Engineer: The target is a tail assembly chaperone, possibly just one domain of it, and the binder is a nanobody.

Target sequence: MVRTITVDGKEVTFRASAAIPRMYRMKFRRDIMQDMREIDQATRGRSIPPRLLEAFENMAFLMAKHADPKGVPDTVEAWLDGFETFSIYEIFPIIAELWAVNMETVADSKKKFAAANGK

Starting nanobody: QVQLVESGGGLVQAGGSLRLSCAASGSVFNIFVMGWYRQAPGKQREVVATSIFTFNKKYADSVKGRFTISRDNDKNTVDLQMNNLKPEDTADYYCRAVRMDGDDDPEDYWGQGTQVTVSS

A model of the two together, with the target as the first chain:
């Protein structure tokens, strides 16, 4: 699943796939689902802890790098340096939706395959 | 394992309102999508509304402006407020939750359904 949006006047493409959870764990040593849940809860609160801002940035970077391996720099820091503003409130819903739609498609395909084969 | 229990269905006149509620229990920690689907007799099950966590909500075109999904992660519930109901909204309404644990493939769970009948 691929989505292009405008971030800080620049077009940025994000890609989600079944590989993202493993890539996130291997690169950042964290669980992507736990981090997404905590970010969601924090964005409804008064402030967002720095560790969750970092988690958000890592997710966005991973999905951008996954979409454009040659165009996105090798580090989160180098990538973020290209933006003057990088809003969690604007960007996180988009990457979370992209992720969720991809995972719902996998779940639906598994169920349809089982039904077609008699279970 | 996740269990989903719907409530709030019933008979209502066209133009009326109903509120459906779905409570999730069991291994609810890693649920990231909750939503409402419906199936009218002789038709395929279709999406009505979904909530990715609590902030990202999507609606079928046929219900936009009339239905509102709301989610409470503290109570592990998802509600569907249905206003200005039409006879074509008559269906069995199902709650769905999608859960993922670590690197595992996502699993979905369904409630038993609740019947909504809209009379003209």
């Amino acid at each position: 699943m691929v989505r292009t949006i405008t971030v800080d006047g620049k077009e940025v493409t994000f890609r989600a796939s079944a590989a993202i959870p493993r890539m996130y764990r291997m690169k950042f040593r964290r669980d992507i689902m736990q981090d997404m849940r905590e970010i969601d809860q924090a964005t409804r609160g008064r402030s967002i802890p720095p560790r969750l801002l970092e988690a958000f940035e890592n997710m966005a970077f991973l999905m951008a790098k996954h979409a454009d391996p040659k165009g996105v720099p090798d580090t989160v820091e180098a990538w973020l340096d290209g933006f003057e503003t990088f809003s969690i409130y604007e960007i996180f819903p988009i990457i979370a939706e992209l992720w969720a739609v991809n995972m719902e498609t996998v779940a639906d395909s598994k169920k349809k395959f089982a039904a077609a084969n008699g279970k | 394992q996740v269990q989903l229990v719907e409530s709030g269905g019933g008979l209502v006149q066209a133009g009326g309102s109903l509120r459906l509620s779905c409570a999730a229990s069991g291994s609810v920690f890693n649920i990231f999508v909750m939503g409402w689907y419906r199936q009218a007799p002789g038709k395929q099950r279709e999406v009505v509304a979904t909530s990715i966590f609590t902030f990202n909500k999507k609606y079928a075109d046929s219900v936009k402006g009339r239905f509102t999904i709301s989610r409470d992660n503290d109570k592990n519930t998802v509600d569907l407020q249905m206003n200005n109901l039409k006879p074509e909204d008559t269906a069995d309404y199902y709650c769905r939750a999608v859960r993922m644990d670590g690197d595992d493939d996502p699993e979905d769970y369904w409630g038993q359904g609740t019947q909504v009948t809209v009379s003209s």

How does the starting design sit on the target?

Analyst: The models don't settle on a placement, so it has no dependable contacts to describe. All the structures and binding effects here are computed, and none has been checked by experiment. Residues are numbered sequentially along each chain, without an antibody scheme. Each mutant is compared with the parent, meaning the best design so far.

Engineer: What does V98->T do in the nanobody's CDR3?

Analyst: It is expected to reduce affinity. Threonine keeps valine's branched shape but swaps a methyl for a hydroxyl. Neither version docks reliably, so contacts can't explain the decline.

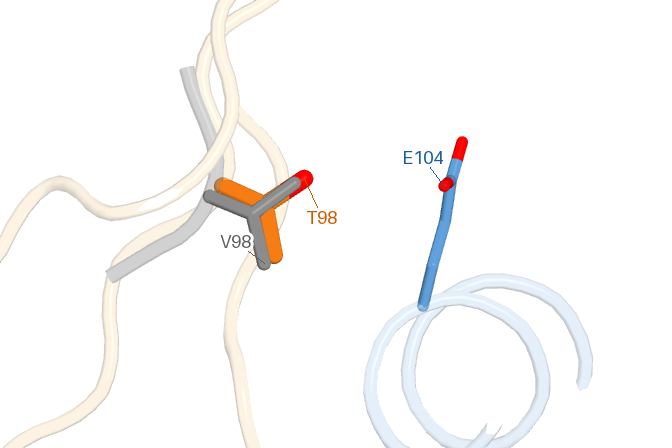
V98->T near target E104, with the old side chain gray, the new one orange and target residues blue, as in all the close-ups. These views use one predicted model apiece and draw its polar contacts as dashes; the description keeps to bonds found in a majority of the models.

Engineer: And N56->K, in CDR2?

Analyst: Predicted binding is about unchanged. The lysine does lie against target E97 and form a salt bridge, where the parent has no defined contacts. That charge pair brings no clear advantage, so N56 stays.

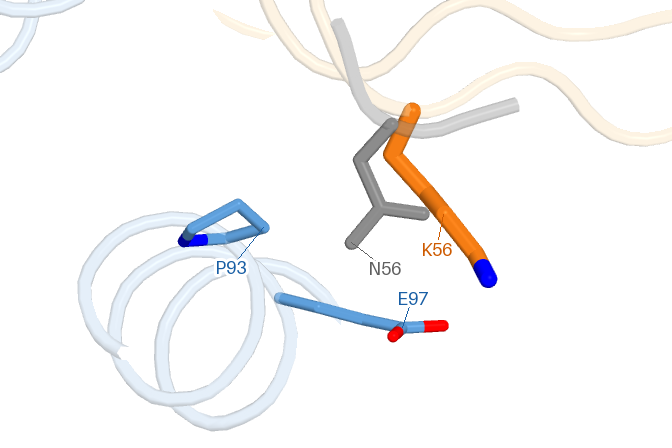
N56->K with target P93 and E97.

Engineer: What about F53->T + D108->E, in the binder's CDR2 and CDR3?

Analyst: The pair is computed to be unfavorable. One substitution removes an aromatic ring and the other lengthens an acidic side chain. The placement remains uncertain, and their effects can't be separated.

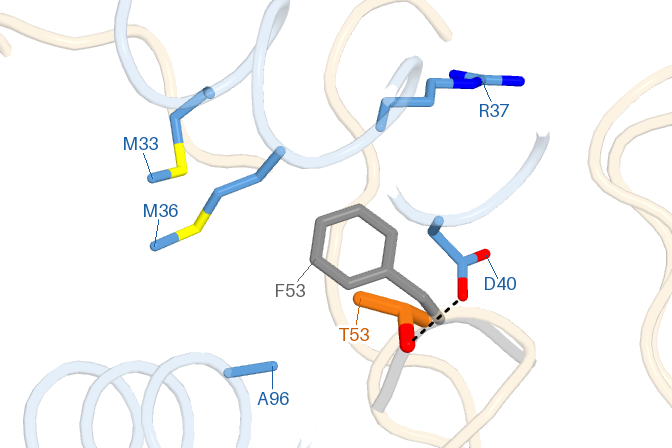
F53->T with target M33, M36, R37, D40 and A96.

Engineer: How does P106->E fare in CDR3?

Analyst: That mutant is predicted to bind more weakly. Replacing proline frees the backbone, and glutamate adds a negative charge. Either might matter, but there is no trustworthy complex to check against.

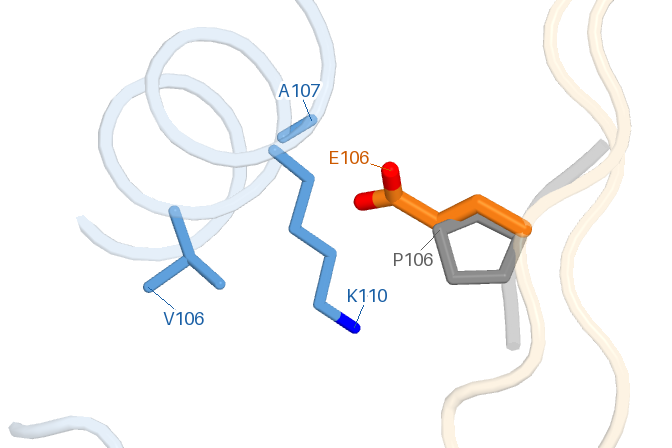
P106->E with target V106, A107 and K110, the old binder laid onto the new pose.

Engineer: Suppose we take R96->M, at the base of CDR3.

Analyst: The predicted effect is negative. Methionine keeps a long, flexible side chain but gives up the positive charge. With the docking still unresolved, I can't point to a lost partner.

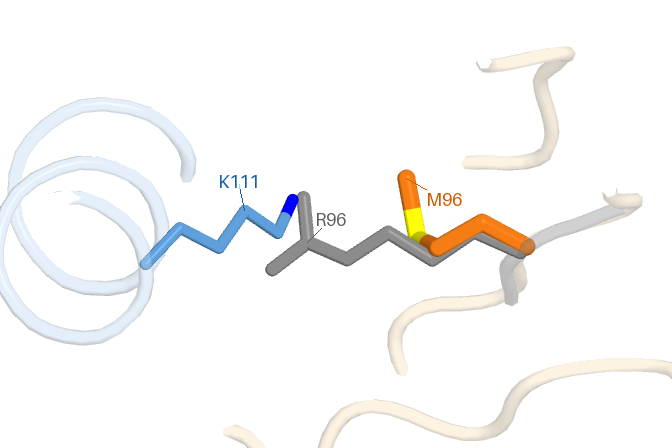
R96->M with target K111, the old binder laid onto the new pose.

Engineer: And R96->Y + P106->W, putting aromatics at both of those positions?

Analyst: Together they are expected to hurt. The added hydrophobic surface doesn't produce a settled interface, and the share due to each substitution is unknown.

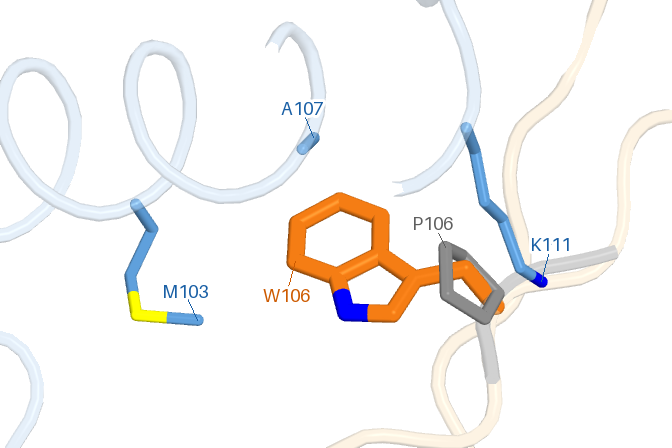
P106->W with target M103, A107 and K111, the old binder laid onto the new pose.

Engineer: What happens with F53->G on its own?

Analyst: Predicted affinity drops. Glycine removes the whole side chain and loosens CDR2. This mutant is as poorly placed as the parent, so the cause stays open.

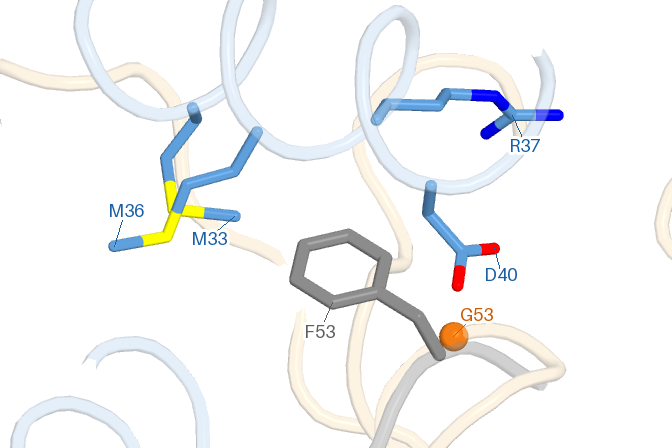
F53->G with target M33, M36, R37 and D40.

Engineer: Is F53->N any different?

Analyst: It too is computed to be unfavorable, again without a dependable placement. Since both glycine and a polar amide fall short, I infer that phenylalanine's hydrophobic bulk is useful here. The starting design remains the parent.

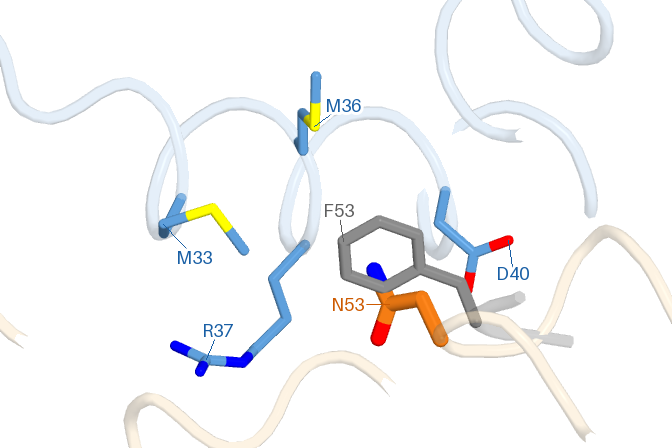
F53->N with target M33, M36, R37 and D40.

Engineer: What does V33->I do in CDR1?

Analyst: It is expected to enhance affinity, and this mutant becomes the parent. The nanobody now takes a defined position, with I33 resting against A100 and E104 on a target helix. Isoleucine is just one carbon larger than valine, and that extra reach plausibly fills space beside the small alanine.

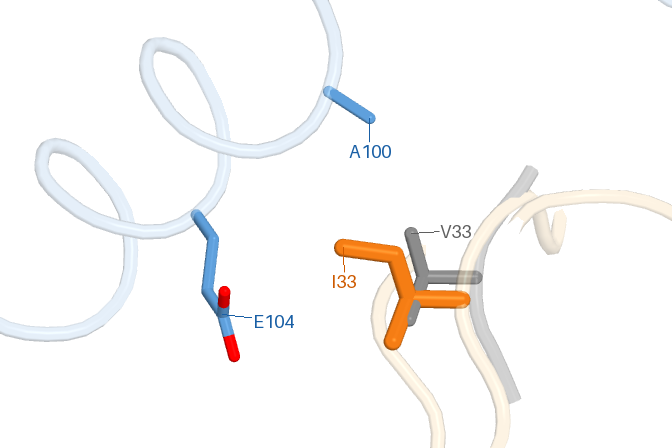
V33->I with target A100 and E104.

Engineer: On that parent, what about I52->V + F55->G in CDR2?

Analyst: This mutant is predicted to bind much more weakly. In the parent, I52 touches target E97 and A100, while F55 covers target D40, F92 and P93. With both trimmed, the defined placement disappears. Lost packing is a likely cause, though I can't assign it to either position.

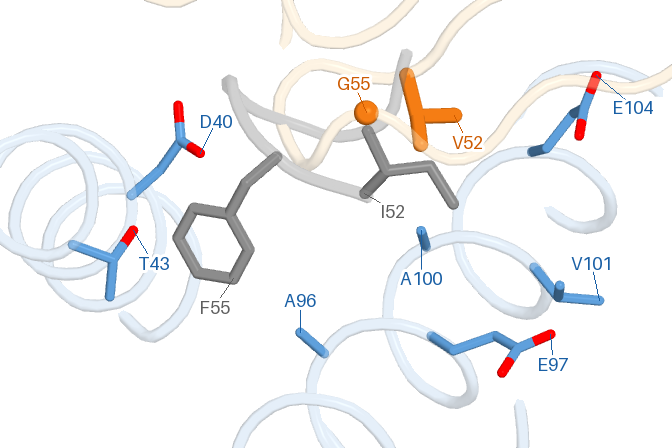
I52->V + F55->G with target D40, T43, A96, E97, A100, V101 and E104.

Engineer: How about F29->T + T54->S, in CDR1 and CDR2?

Analyst: The predicted effect is positive, so both are carried forward. F29 lies against target Q34 and R37, with a backbone hydrogen bond to R37, whereas T29 only grazes R37. S54 keeps threonine's backbone and side-chain hydrogen bonds to target D40 and its contact with target R44, but loses the packing against D40. Binder D105 also leaves target V106.

These losses don't explain the gain, and neither substitution can be credited alone. They do suggest that a ring at 29 is dispensable and that serine supplies the hydroxyl D40 accepts a bond from.

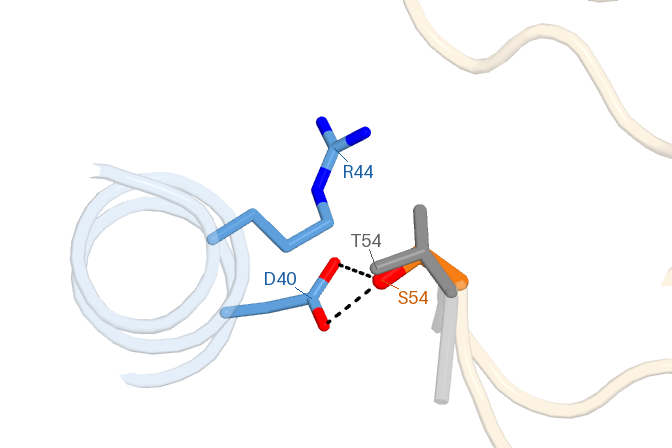
T54->S with target D40 and R44.

Engineer: What comes of F53->V + P106->Y?

Analyst: They are expected to reduce affinity sharply. The parent's F53 nestles among target M33, M36, D40, A96 and W99, a largely hydrophobic patch, and P106 sits against target M103, V106 and A107. The mutant has no reliable placement. Valine may underfill the first site, and tyrosine may crowd the second or reshape CDR3.

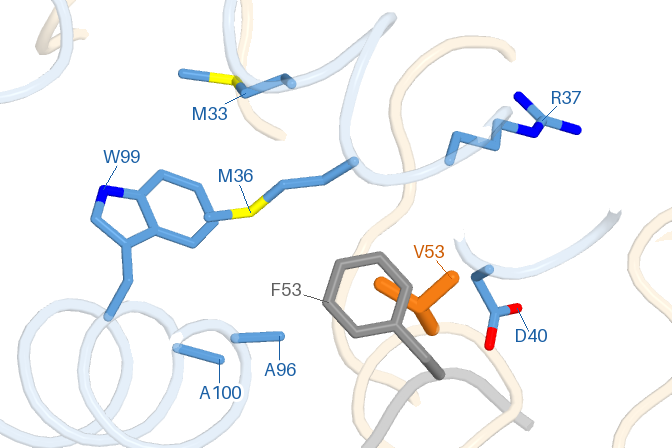
F53->V with target M33, M36, R37, D40, A96, W99 and A100.

Engineer: And F55->Y, which just adds a hydroxyl?

Analyst: That is expected to hurt. Tyrosine keeps the contacts with target F92 and P93 but loses the one with target D40. Binder D105 gains packing and a salt bridge with target K110, yet the balance is still negative. Perhaps the hydroxyl shifts the ring from its preferred seat.

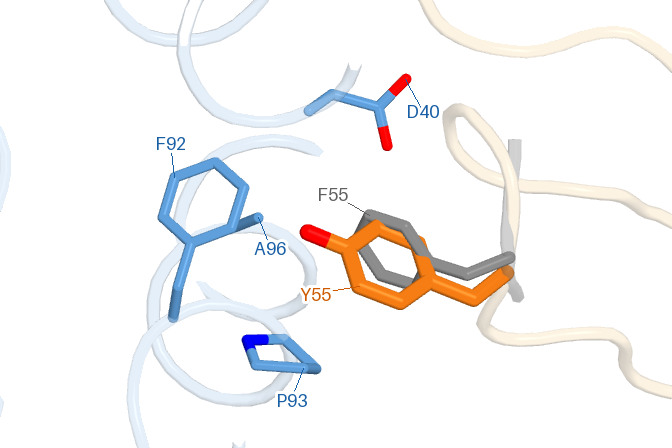
F55->Y with target D40, F92, P93 and A96.

Engineer: What if it is F55->S instead?

Analyst: It is computed to be strongly unfavorable. Serine hydrogen-bonds to target D40 but gives up the ring's packing there and on target F92 and P93. Binder F53 also loses target A96 and W99, and binder N30 loses target M33, which binder M100 now touches. Since tyrosine costs less than serine, the ring seems to matter most, possibly by helping seat its neighbor F53.

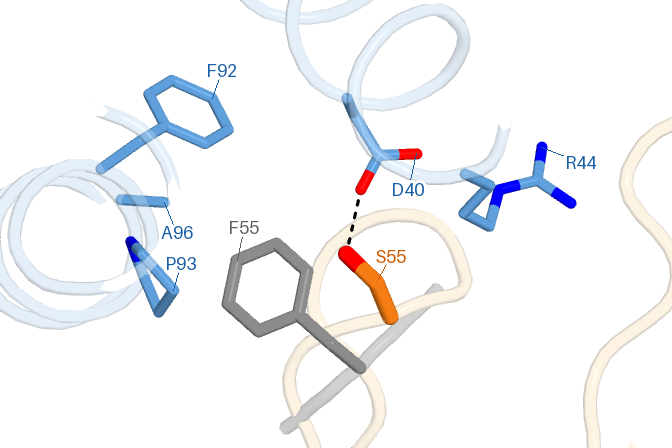
F55->S with target D40, R44, F92, P93 and A96.

Engineer: Where does F32->Y + S54->K land, in CDR1 and CDR2?

Analyst: Predicted affinity falls steeply. F32 occupies a nonpolar surface formed by target M33, W99, A100 and M103, and S54 hydrogen-bonds to target D40 beside R44. The mutant no longer docks consistently. A hydroxyl could be costly to bury at 32, while lysine at 54 could be too long or be repelled by R44. Either could be responsible.

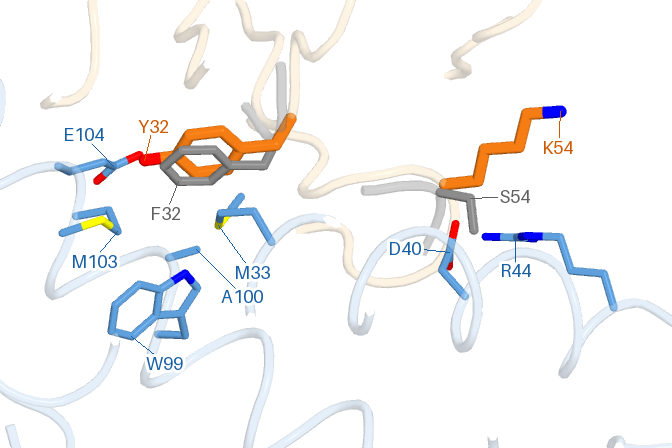
F32->Y + S54->K with target M33, D40, R44, W99, A100, M103 and E104.

Engineer: What about D103->G in CDR3?

Analyst: This mutant is predicted to bind more tightly and becomes the parent. D103 lies against target R25 and forms a salt bridge with it, while glycine makes no lasting contact. However, binder D104 takes over the bridge to R25 and also meets target P21. Binder M100 moves from target P21 to M33, and binder F53 loses target A96. My inference is that glycine lets the loop settle better while a neighbor preserves the charge pair.

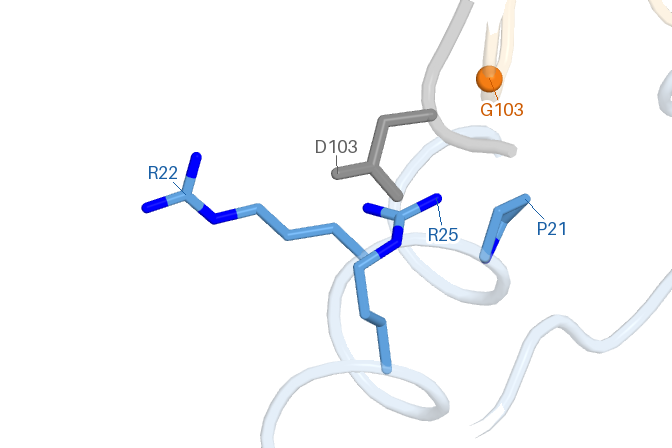
D103->G with target P21, R22 and R25.

Engineer: And V28->T + N56->S, in CDR1 and CDR2?

Analyst: They are expected to help, and both join the parent. Position 28 has no persistent target contact either way. N56 lies against target E97 and hydrogen-bonds to it and to the backbone of target P93, whereas serine keeps only the bond to E97.

Elsewhere, binder F53 regains target A96 but leaves R37, and binder I52 loses target A100. Binder D104 picks up target R22 and moves away from the like-charged target D31. That relief may contribute, but the gain can't be traced to one substitution.

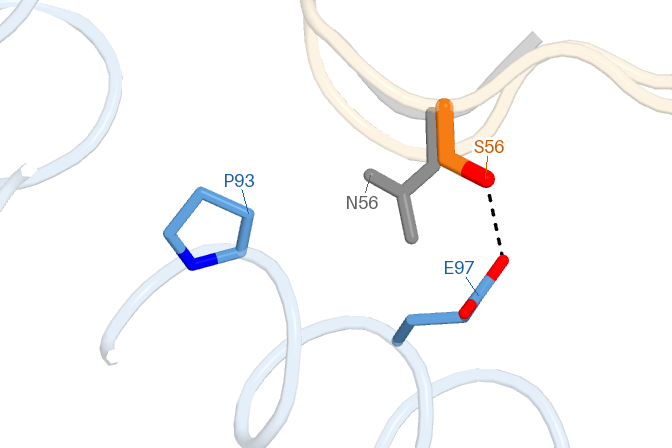
N56->S with target P93 and E97.

Engineer: What does the binder's D108->S do in CDR3?

Analyst: The computed effect is roughly neutral, so the aspartate stays. It forms a salt bridge with target K111 but also sits near the target's own D108. Serine gives up both interactions and merely brushes target A107 and D108. The lost attraction and the relieved repulsion may cancel.

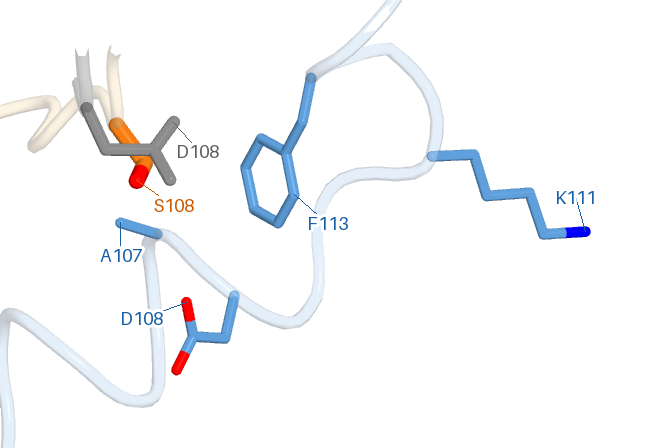
Binder D108->S with target A107, D108, K111 and F113.

Engineer: How does I52->A + F53->Y fare in CDR2?

Analyst: The predicted effect is strongly negative. I52 rests on target E97, and F53 fills the patch of target M33, M36, D40, A96 and W99. The mutant loses its defined placement. Alanine may leave a gap and tyrosine may push a hydroxyl into a snug site, but the two effects aren't separable.

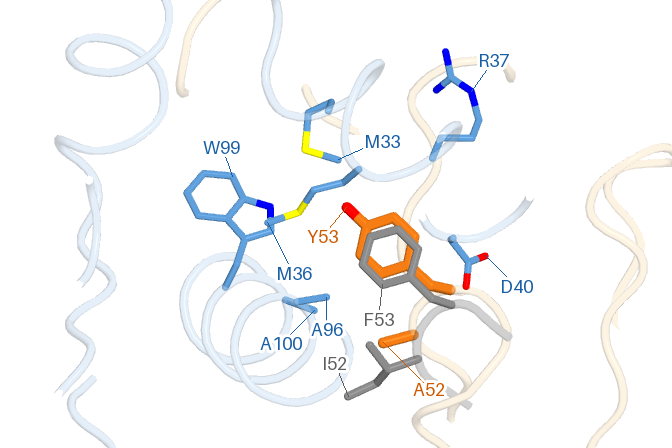
I52->A + F53->Y with target M33, M36, R37, D40, A96, W99 and A100.

Engineer: Which design comes out best overall?

Analyst: The one carrying V28->T + F29->T + V33->I + T54->S + N56->S + D103->G. It is predicted to bind far more tightly than the start, with a confidently modeled interface on a mostly helical surface.

Its sequence: QVQLVESGGGLVQAGGSLRLSCAASGSTTNIFIMGWYRQAPGKQREVVATSIFSFSKKYADSVKGRFTISRDNDKNTVDLQMNNLKPEDTADYYCRAVRMDGGDDPEDYWGQGTQVTVSS

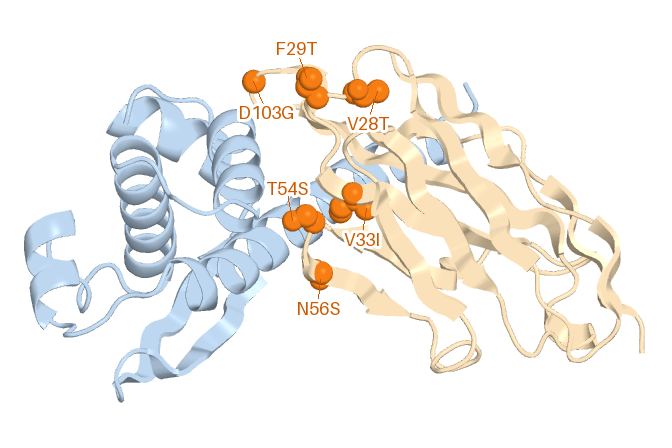
The whole final complex, with the target pale blue, the binder pale orange and the side chains that differ from the start as orange spheres.

Engineer: So what does this target want from a binder?

Analyst: The predictions favor a hydrophobic center. Binder F32, F53 and M100 cover the patch around target M33 and W99. Phenylalanine at 55 lies on target F92, P93 and A96, isoleucine at 33 reaches target A100 and E104, and I52 rests on target E97. Proline at 106 fits against target M103, V106 and A107.

Around that center, they favor small hydroxyl side chains and matched charges. Binder S54 hydrogen-bonds to target D40, and S56 to target E97. Binder K58 pairs with target E97, and R96 with target E104 and D108. In CDR3, D104 pairs with target R25, and D105, E107 and D108 meet target K110 and K111, with glycine preferred at 103.

The models argue against small or polar replacements for binder F53 and F55, tyrosine at 55, and giving up R96 or P106. Shrinking I52, tyrosine at 32 or 53, and lysine at 54 also look risky, though that evidence comes only from paired substitutions. An added salt bridge is not enough by itself to raise predicted affinity, so the hydrophobic fit is the first thing to preserve.